# Mutations in a minibinder against a YkuD domain-containing protein

The target was a YkuD domain-containing protein from Cyanophyceae, possibly a single domain of it. Its site consisted largely of strands bearing both hydrophobic and polar side chains, along with nearby loops and a few helical residues.

Target sequence: MKILLYHQHLSKSANLIEGRLLLLDSESPSIANTYIATSGLPNNQRFDCLSSPGKGSIPANNVIGNDCYLVATTPIYMPSVKGVEGNFYKINPHMVTVNGVQRGDFGIHFDANVPGSSGCVVLRTDIGWQAFEKDMKNLLTSGVKEIPLLVSYSR

Starting binder, 63 residues: QETEEHVLGDDRMVITYDDDGEPPPDVFRDEDGNRVPITLERLSDDDDDEPSLYRITILDFDR

Computed backbone of the complex, before any changes:
Amino acid sequence: MKILLYHQHLSKSANLIEGRLLLLDSESPSIANTYIATSGLPNNQRFDCLSSPGKGSIPANNVIGNDCYLVATTPIYMPSVKGVEGNFYKINPHMVTVNGVQRGDFGIHFDANVPGSSGCVVLRTDIGWQAFEKDMKNLLTSGVKEIPLLVSYSR
Amino acid sequence: QETEEHVLGDDRMVITYDDDGEPPPDVFRDEDGNRVPITLERLSDDDDDEPSLYRITILDFDR
């Protein structure tokens, strides 16, 4: 089974913190691919900002109970959405509640303009983005329409 | 070290953070040539009758 893992450090930093999106193969087991990524805006990639709509990093899996996120392998084309301006791989649940605050509209896309995101996991390099889209297309072609996404943070 | 447990259908995945870990001599590298400080291993047997348990270890070299 293929699984996505997003890992990033969270800290009080005015600069953008980059993490890694990993495509794991649980049956080998092995890391099939990696992509440089980020989630959240500069100065908002902190544990206390996981409840901050439009600013913080995507909430960790423990916010959605014992389940994981699911990522669609078929993109939605969003050329007119600022910050996306291309393919968007939807993340479900698309809305979650963090400490009584609703956050949502999560997805995986390329970081096209201003570094960082309002909560999406955004890929930071053209090479990584092209590899990710190829990997998603290969999964779709093999009949896999959604894959798990785990989100985990360290200090 | 800290640990998290996640459920993936019938399977479980444990994430371990290891601040004291040494870099493996054999490493995966990303598209920029940076070391990827993450490993994945199966902890359970390959028994189809039982849920699988996996461990991801995250090594923090650059904090």

All structures and binding effects described here were predicted by a model, and none was measured experimentally. Each mutation was made in the binder, on the best design so far.

1. I56Y changed an isoleucine in the binder's fourth strand that lay against target Leu5 and Leu24. The variant was predicted to bind less tightly than the starting design, and Ile56 stayed. No reliable bound structure emerged, but a bulky ring with a polar hydroxyl may have fitted poorly against these leucines.

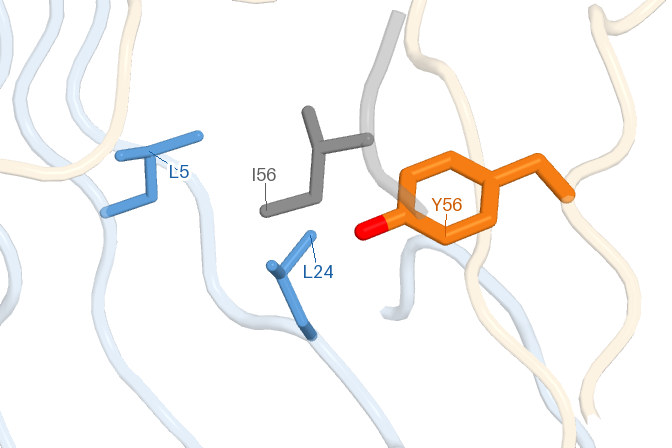
I56Y laid onto the earlier pose, with the old side chain in gray, the new one in orange, and target Leu5 and Leu24 in blue. Dashes in these pictures mark polar contacts in a single prediction; some don't hold up in repeat predictions, and the text doesn't count them.

2. I38V shortened a third-strand residue that rested on target Leu22. Carrying I38V, the binder was expected to be weaker than the starting design. Its position on the target was uncertain, so a loss of hydrophobic packing from the missing methyl group was only a plausible explanation.

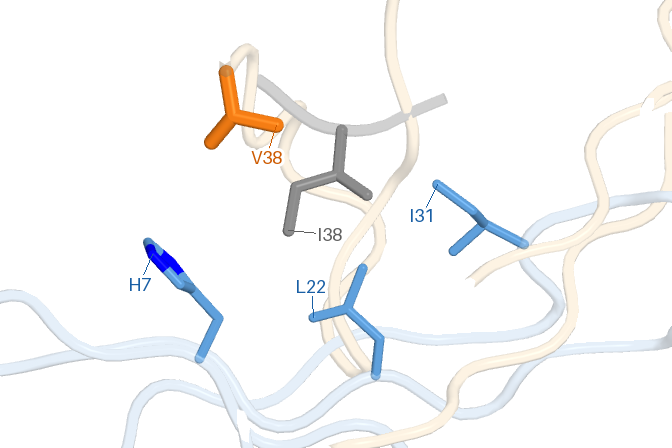
I38V overlaid on the earlier pose, with target His7, Leu22 and Ile31.

3. D60H replaced a loop aspartate that touched target His9 and hydrogen-bonded to it. The binder bearing D60H underperformed the starting design in the predictions. The model could not settle on a bound arrangement, which left open whether the larger ring or the altered charge mattered.

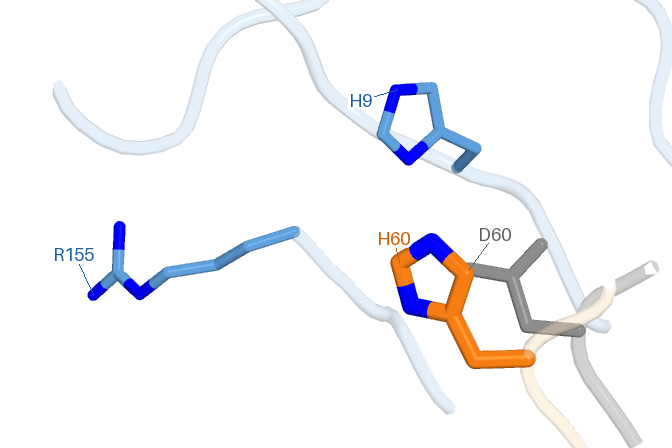
D60H beside target His9 and Arg155.

4. Y54D replaced a fourth-strand tyrosine that leaned on target Ser26 and hydrogen-bonded to its backbone. This variant was computed to bind less tightly than the starting design. Its contacts could not be established, though aspartate presumably lacked both the reach and the hydrogen-bond donor to stand in for tyrosine.

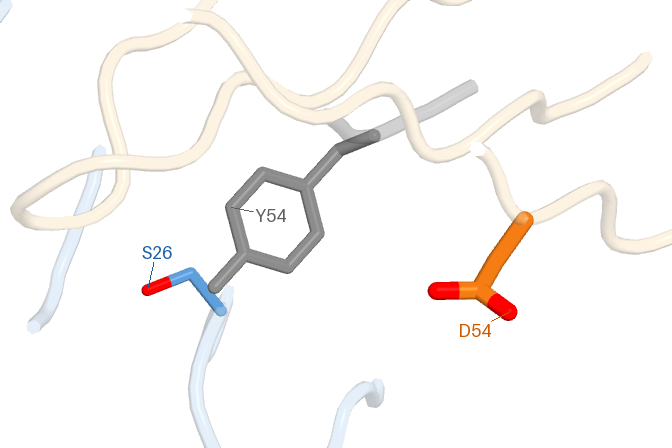
Y54D superimposed on the earlier pose, next to target Ser26.

5. R42Y changed a third-strand arginine that only grazed target Ser26, Glu27 and Pro29. With R42Y, the binder was predicted to be weaker, and the starting design remained the best so far. No dependable complex was obtained. A flexible, positive side chain may have suited the loop around the acidic Glu27 better than a rigid ring.

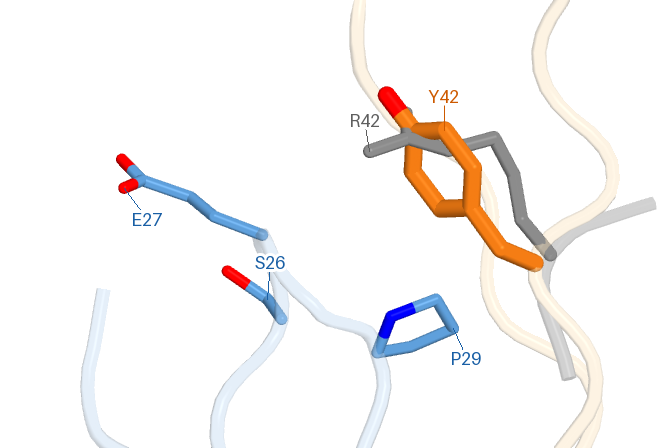
R42Y with target Ser26, Glu27 and Pro29.

6. M13F put an aromatic ring in the second strand, where methionine had contacted target Leu150. The binder bearing M13F far outperformed the starting design in the model, and the mutation was carried forward. Phe13 lay against target Ile3 and Ser26. Binder Leu40 lost contact with target Leu24 and Ser30, as did binder Ile56 with target Leu5. The broad ring probably filled its space well enough to outweigh those losses.

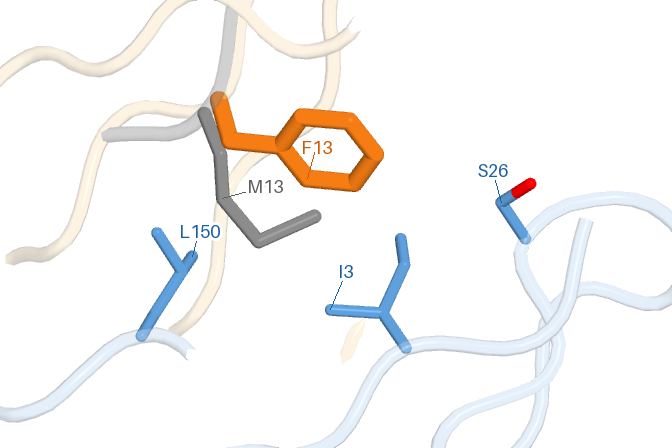
M13F among target Ile3, Ser26 and Leu150.

7. E31H replaced a loop glutamate that touched target Tyr35, Ile36 and Thr125, with hydrogen bonds to Thr125 and the Ile36 backbone. The variant was predicted to bind less tightly than the best design so far. His31 instead hydrogen-bonded to target Asn33 and touched Ile127, while binder Ile38 gained contact with target Ile31. These interactions apparently did not make up for the glutamate's hydrogen bonds.

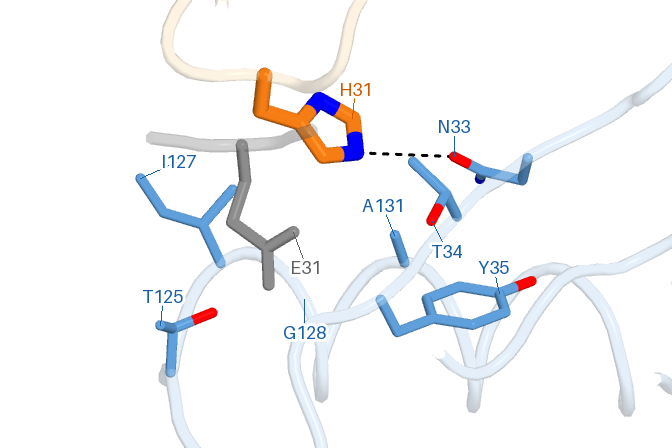
E31H with target Asn33, Tyr35, Thr125 and Ile127.

8. E31D shortened the same glutamate, which linked target Ile36 and Thr125, without changing its charge. Carrying E31D, the binder was expected to be weaker than the best design so far. Asp31 kept the hydrogen bond to target Thr125 and touched Ile127, but no longer engaged Tyr35 or Ile36. Spanning these two parts of the target seemed to need glutamate's length.

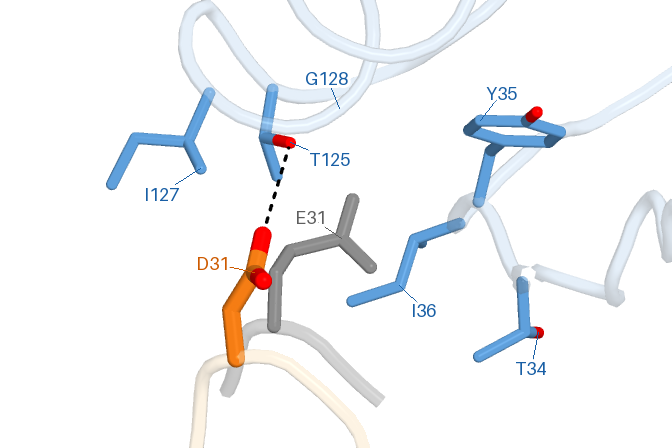
E31D with target Tyr35, Ile36, Thr125 and Ile127.

9. D60T placed a small, neutral residue at loop position 60, where aspartate by now made only marginal contact with target His9. The binder bearing D60T was predicted to outperform the best design so far, and Thr60 was kept alongside Phe13. The threonine merely brushed target Ser154, so the contacts did not explain the gain. Removing a negative charge was unlikely to be the whole reason, since histidine had fared worse here in the starting design.

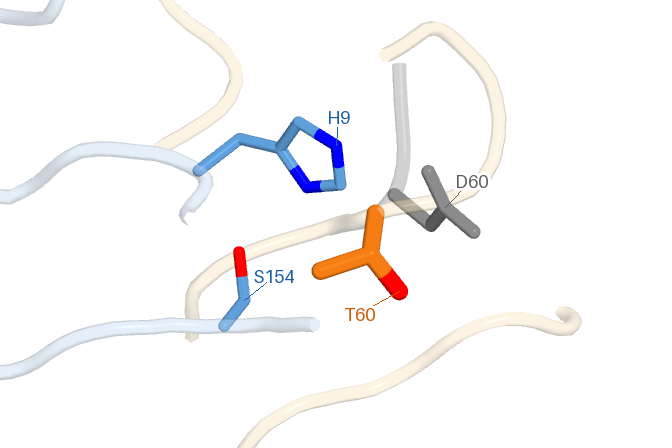
D60T near target His9 and Ser154.

10. I58S exchanged a fourth-strand isoleucine, which sat against target His7, for a small polar residue. The variant was computed to bind far less tightly than the best design so far. It could not be placed on the target with any certainty. Serine probably offered too little nonpolar surface to cover the histidine ring, and may also have supported the strand less well.

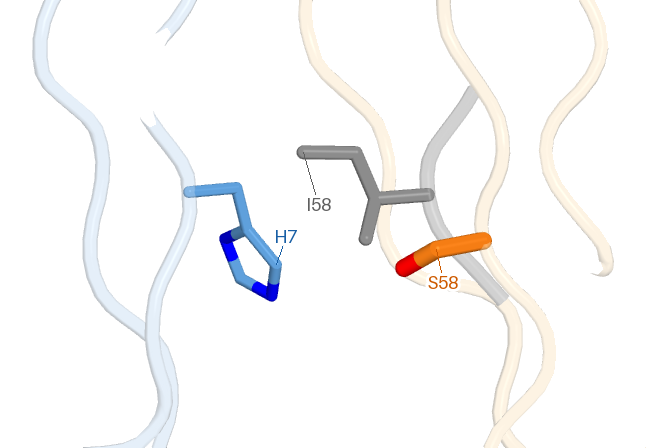
I58S beside target His7.

11. H6V changed a first-strand histidine that contacted target Asn61 and Leu150. With H6V, the binder was predicted to be much weaker than the best design so far. Val6 retained Leu150 but lost Asn61, and binder Ile15 gained contact with target Ser152. The short, nonpolar side chain seemed unable to serve both a polar and a hydrophobic neighbor as histidine had.

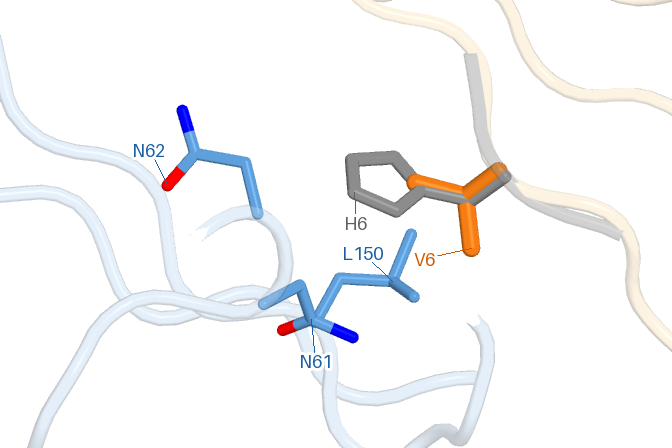
H6V with target Asn61, Asn62 and Leu150.

12. F28T replaced a loop phenylalanine that lay across target Ile31, Asn33 and Thr34. The binder bearing F28T outperformed the best design so far in the predictions, and Thr28 joined Phe13 and Thr60. Threonine still touched Ile31 and Thr34. New backbone hydrogen bonds linked binder Arg29 to target Thr34 and binder Val7 to target Asp67, and binder Asp30 settled against target Arg20. The smaller residue may have let the loop sit closer to the target.

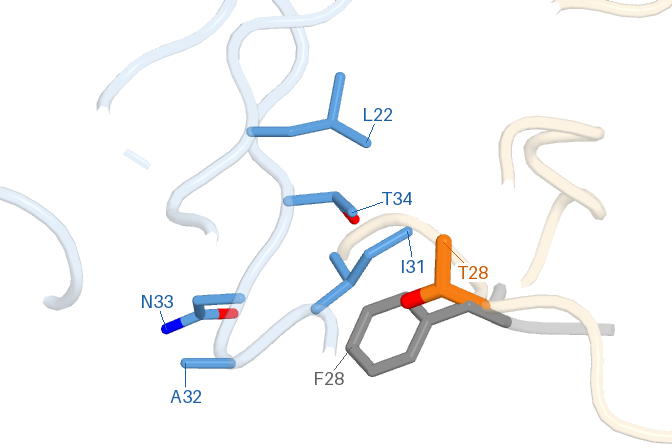
F28T near target Ile31, Asn33 and Thr34.

13. I38L moved the branch point of the third-strand isoleucine, which now contacted target His7 and Leu22. The variant was predicted to bind less tightly than the best design so far. Leu38 kept Leu22 but traded His7 for target Ile31. Binder Val36 gained contact with target Thr34, while binder Arg29 lost its bond to Thr34 and binder Asp30 and Glu31 lost some packing. Together with the valine result, this suggested that isoleucine's particular shape mattered.

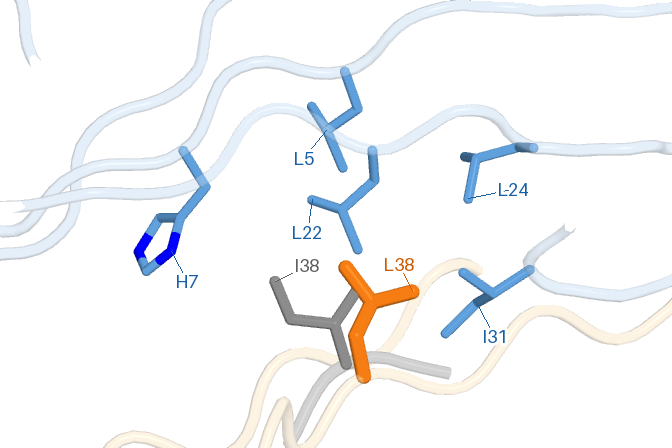
I38L among target Leu5, His7, Leu22, Leu24 and Ile31.

14. H6L replaced the first-strand histidine, which by now hydrogen-bonded to the backbone of target Asp67 as well as touching Asn61 and Leu150. Carrying H6L, the binder was expected to be weaker than the best design so far. Leu6 reached both Asn61 and Leu150, but its side chain could not bond to Asp67, and binder Val7 lost its bond there too. Packing also shifted at binder Phe13 and Ile56. Position 6 appeared to need polarity as well as reach.

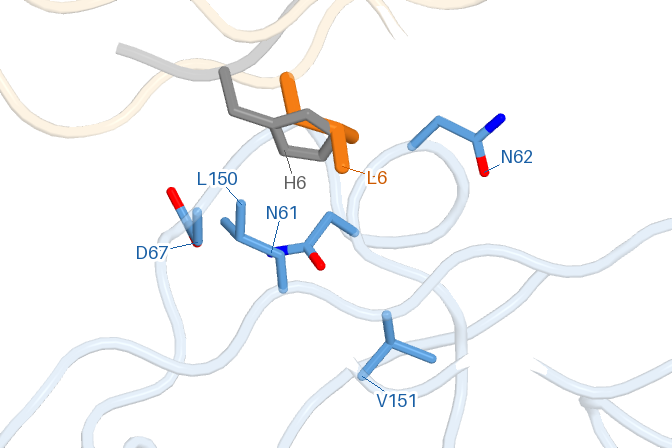
H6L with target Asn61, Asp67 and Leu150.

15. I15T introduced a hydroxyl at a second-strand position that only skimmed target Leu5 and Ser152. The binder bearing I15T underperformed the best design so far in the model. Thr15 stayed faintly in touch with Ser152, and binder Val36 gained target Leu22, but binder Val7 lost its bond to target Asp67 and binder Tyr17 left target His7. Isoleucine may have acted indirectly, by holding its neighbors in place.

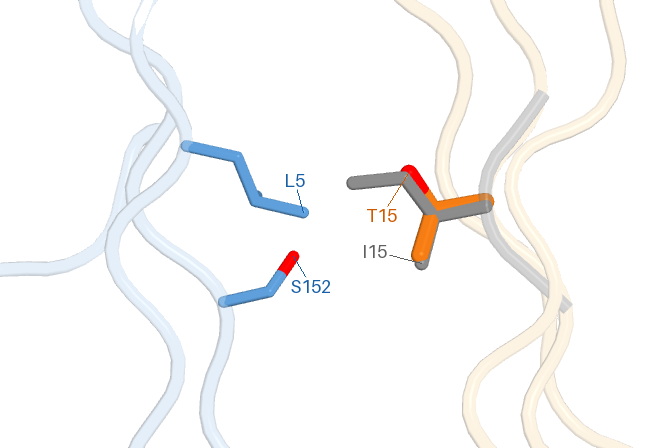
I15T near target Leu5 and Ser152.

16. F13T removed the second-strand ring that rested on target Ile3 and Ser26. The variant was computed to bind less tightly than the best design so far. Thr13 made only a glancing contact with target Leu150, although binder Ile56 regained target Leu5. As with methionine, the likely shortcoming was the absence of a broad surface to cover Ile3 and Ser26.

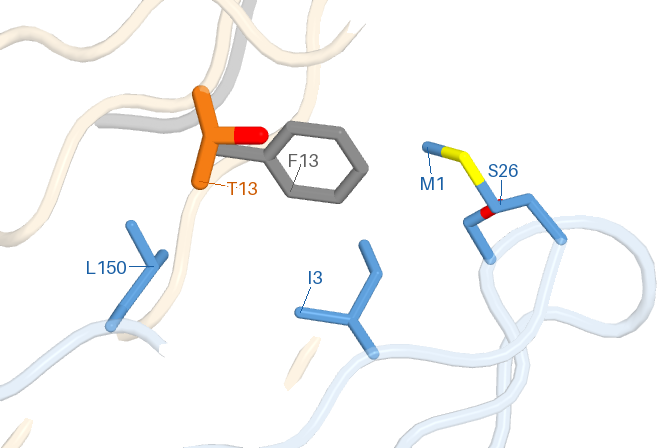
F13T with target Met1, Ile3, Ser26 and Leu150.

17. E31D was tried again, now that the loop glutamate touched target Ile127 and Gly128 in addition to Tyr35, Ile36 and Thr125. With E31D, the binder was again predicted to be weaker than the best design so far. Asp31 held only the hydrogen bond to Thr125. Binder Arg29 lost its bond to target Thr34, and binder Asp30 its salt bridge and packing with target Arg20, though binder Ile38 gained target Leu5. The shorter side chain seemed to unsettle the surrounding loop.

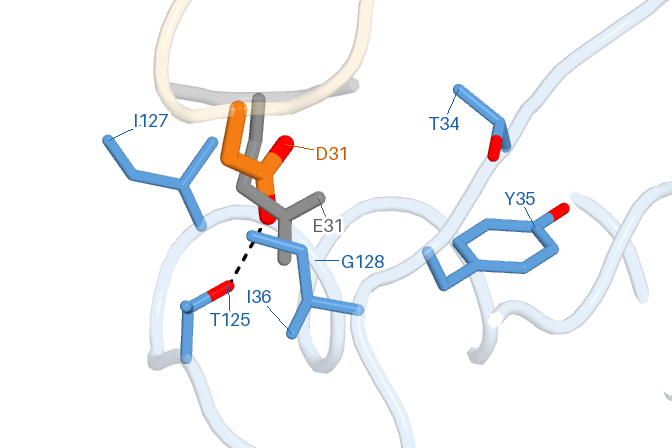
E31D with target Thr34, Tyr35, Ile36, Thr125, Ile127 and Gly128.

18. L8G removed a first-strand side chain nestled among target Ile3, Cys68, Pro148 and Leu150. The binder bearing L8G was predicted to underperform the best design so far. Gly8 scarcely reached target Met1 and Pro148, and binder His6 and Val7 lost their bonds to target Asp67. Binder Phe13 shifted from target Ser26 to Leu150, while binder Thr28 and Val36 gained interactions with target Thr34. Glycine probably left the hydrophobic patch uncovered and loosened the strand.

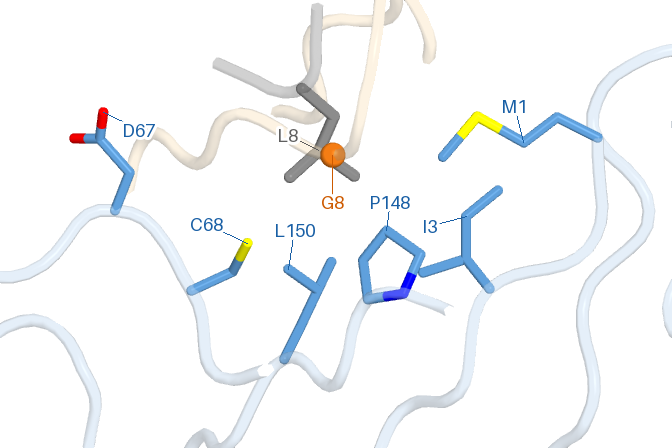
L8G among target Met1, Ile3, Cys68, Pro148 and Leu150.

19. L8V put a smaller hydrophobic residue in place of the same leucine, which contacted target Ile3, Cys68, Pro148 and Leu150. The variant was predicted to bind about as tightly as the best design so far, and Leu8 stayed. Val8 lay against target Met1 and Pro148, and binder Val7 gained packing with target Asp67. Unlike glycine, valine apparently supplied enough nonpolar surface and strand support to compensate.

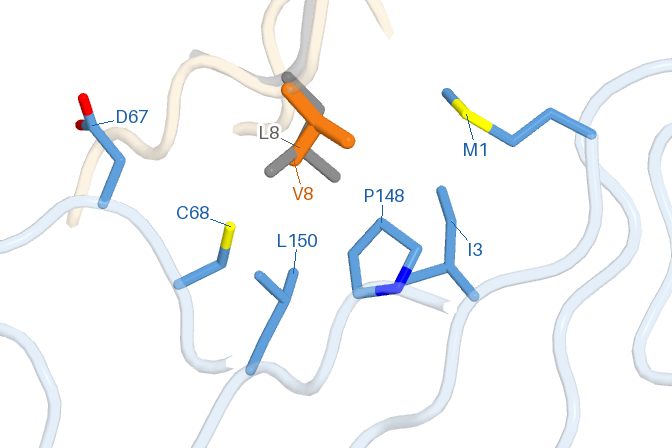
L8V among target Met1, Ile3, Asp67, Cys68, Pro148 and Leu150.

The best design overall carried M13F, F28T and D60T. It was predicted to bind far better than the starting design, and its interface was modelled with confidence.

Final sequence: QETEEHVLGDDRFVITYDDDGEPPPDVTRDEDGNRVPITLERLSDDDDDEPSLYRITILTFDR

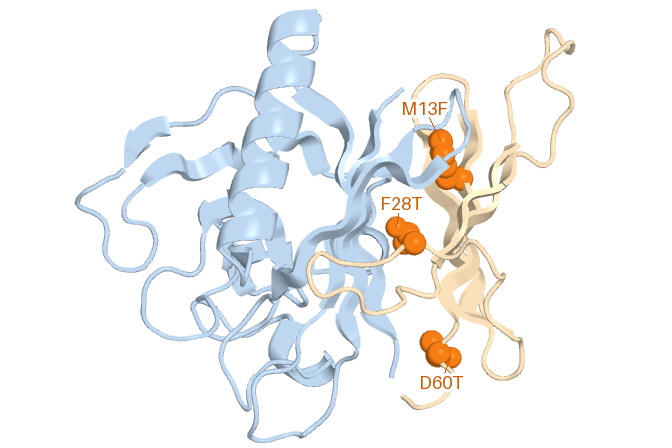
The final complex, with the target in pale blue, the binder in pale orange, and the side chains changed by M13F, F28T and D60T as orange spheres.

Against this target, the predictions favored closely fitted hydrophobic side chains on the binder's strands. These were phenylalanine at 13 against target Ile3 and Ser26, isoleucines at 38, 56 and 58 over target His7, Leu22 and Leu24, and leucine or valine at 8 beside target Pro148. They also favored polar groups with enough reach: binder His6 toward target Asn61 and Asp67, binder Glu31 between target Ile36 and Thr125, and binder Arg42 and Tyr54 at the target's Ser26 loop. Binder Glu4 and Tyr17 hydrogen-bonded to target Ser152, and binder Asp30 paired with target Arg20, but these positions were never varied.

At binder loop positions 28 and 60, the model preferred a small, neutral threonine. It disfavored small polar residues at strand positions 13, 15, 54 and 58, glycine at 8, tyrosine at 42 or 56, histidine at 31 or 60, and aliphatic residues at 6. Even conservative swaps, such as aspartate at 31 or valine or leucine at 38, lowered predicted binding, so side-chain length and shape appeared to matter along with chemical class.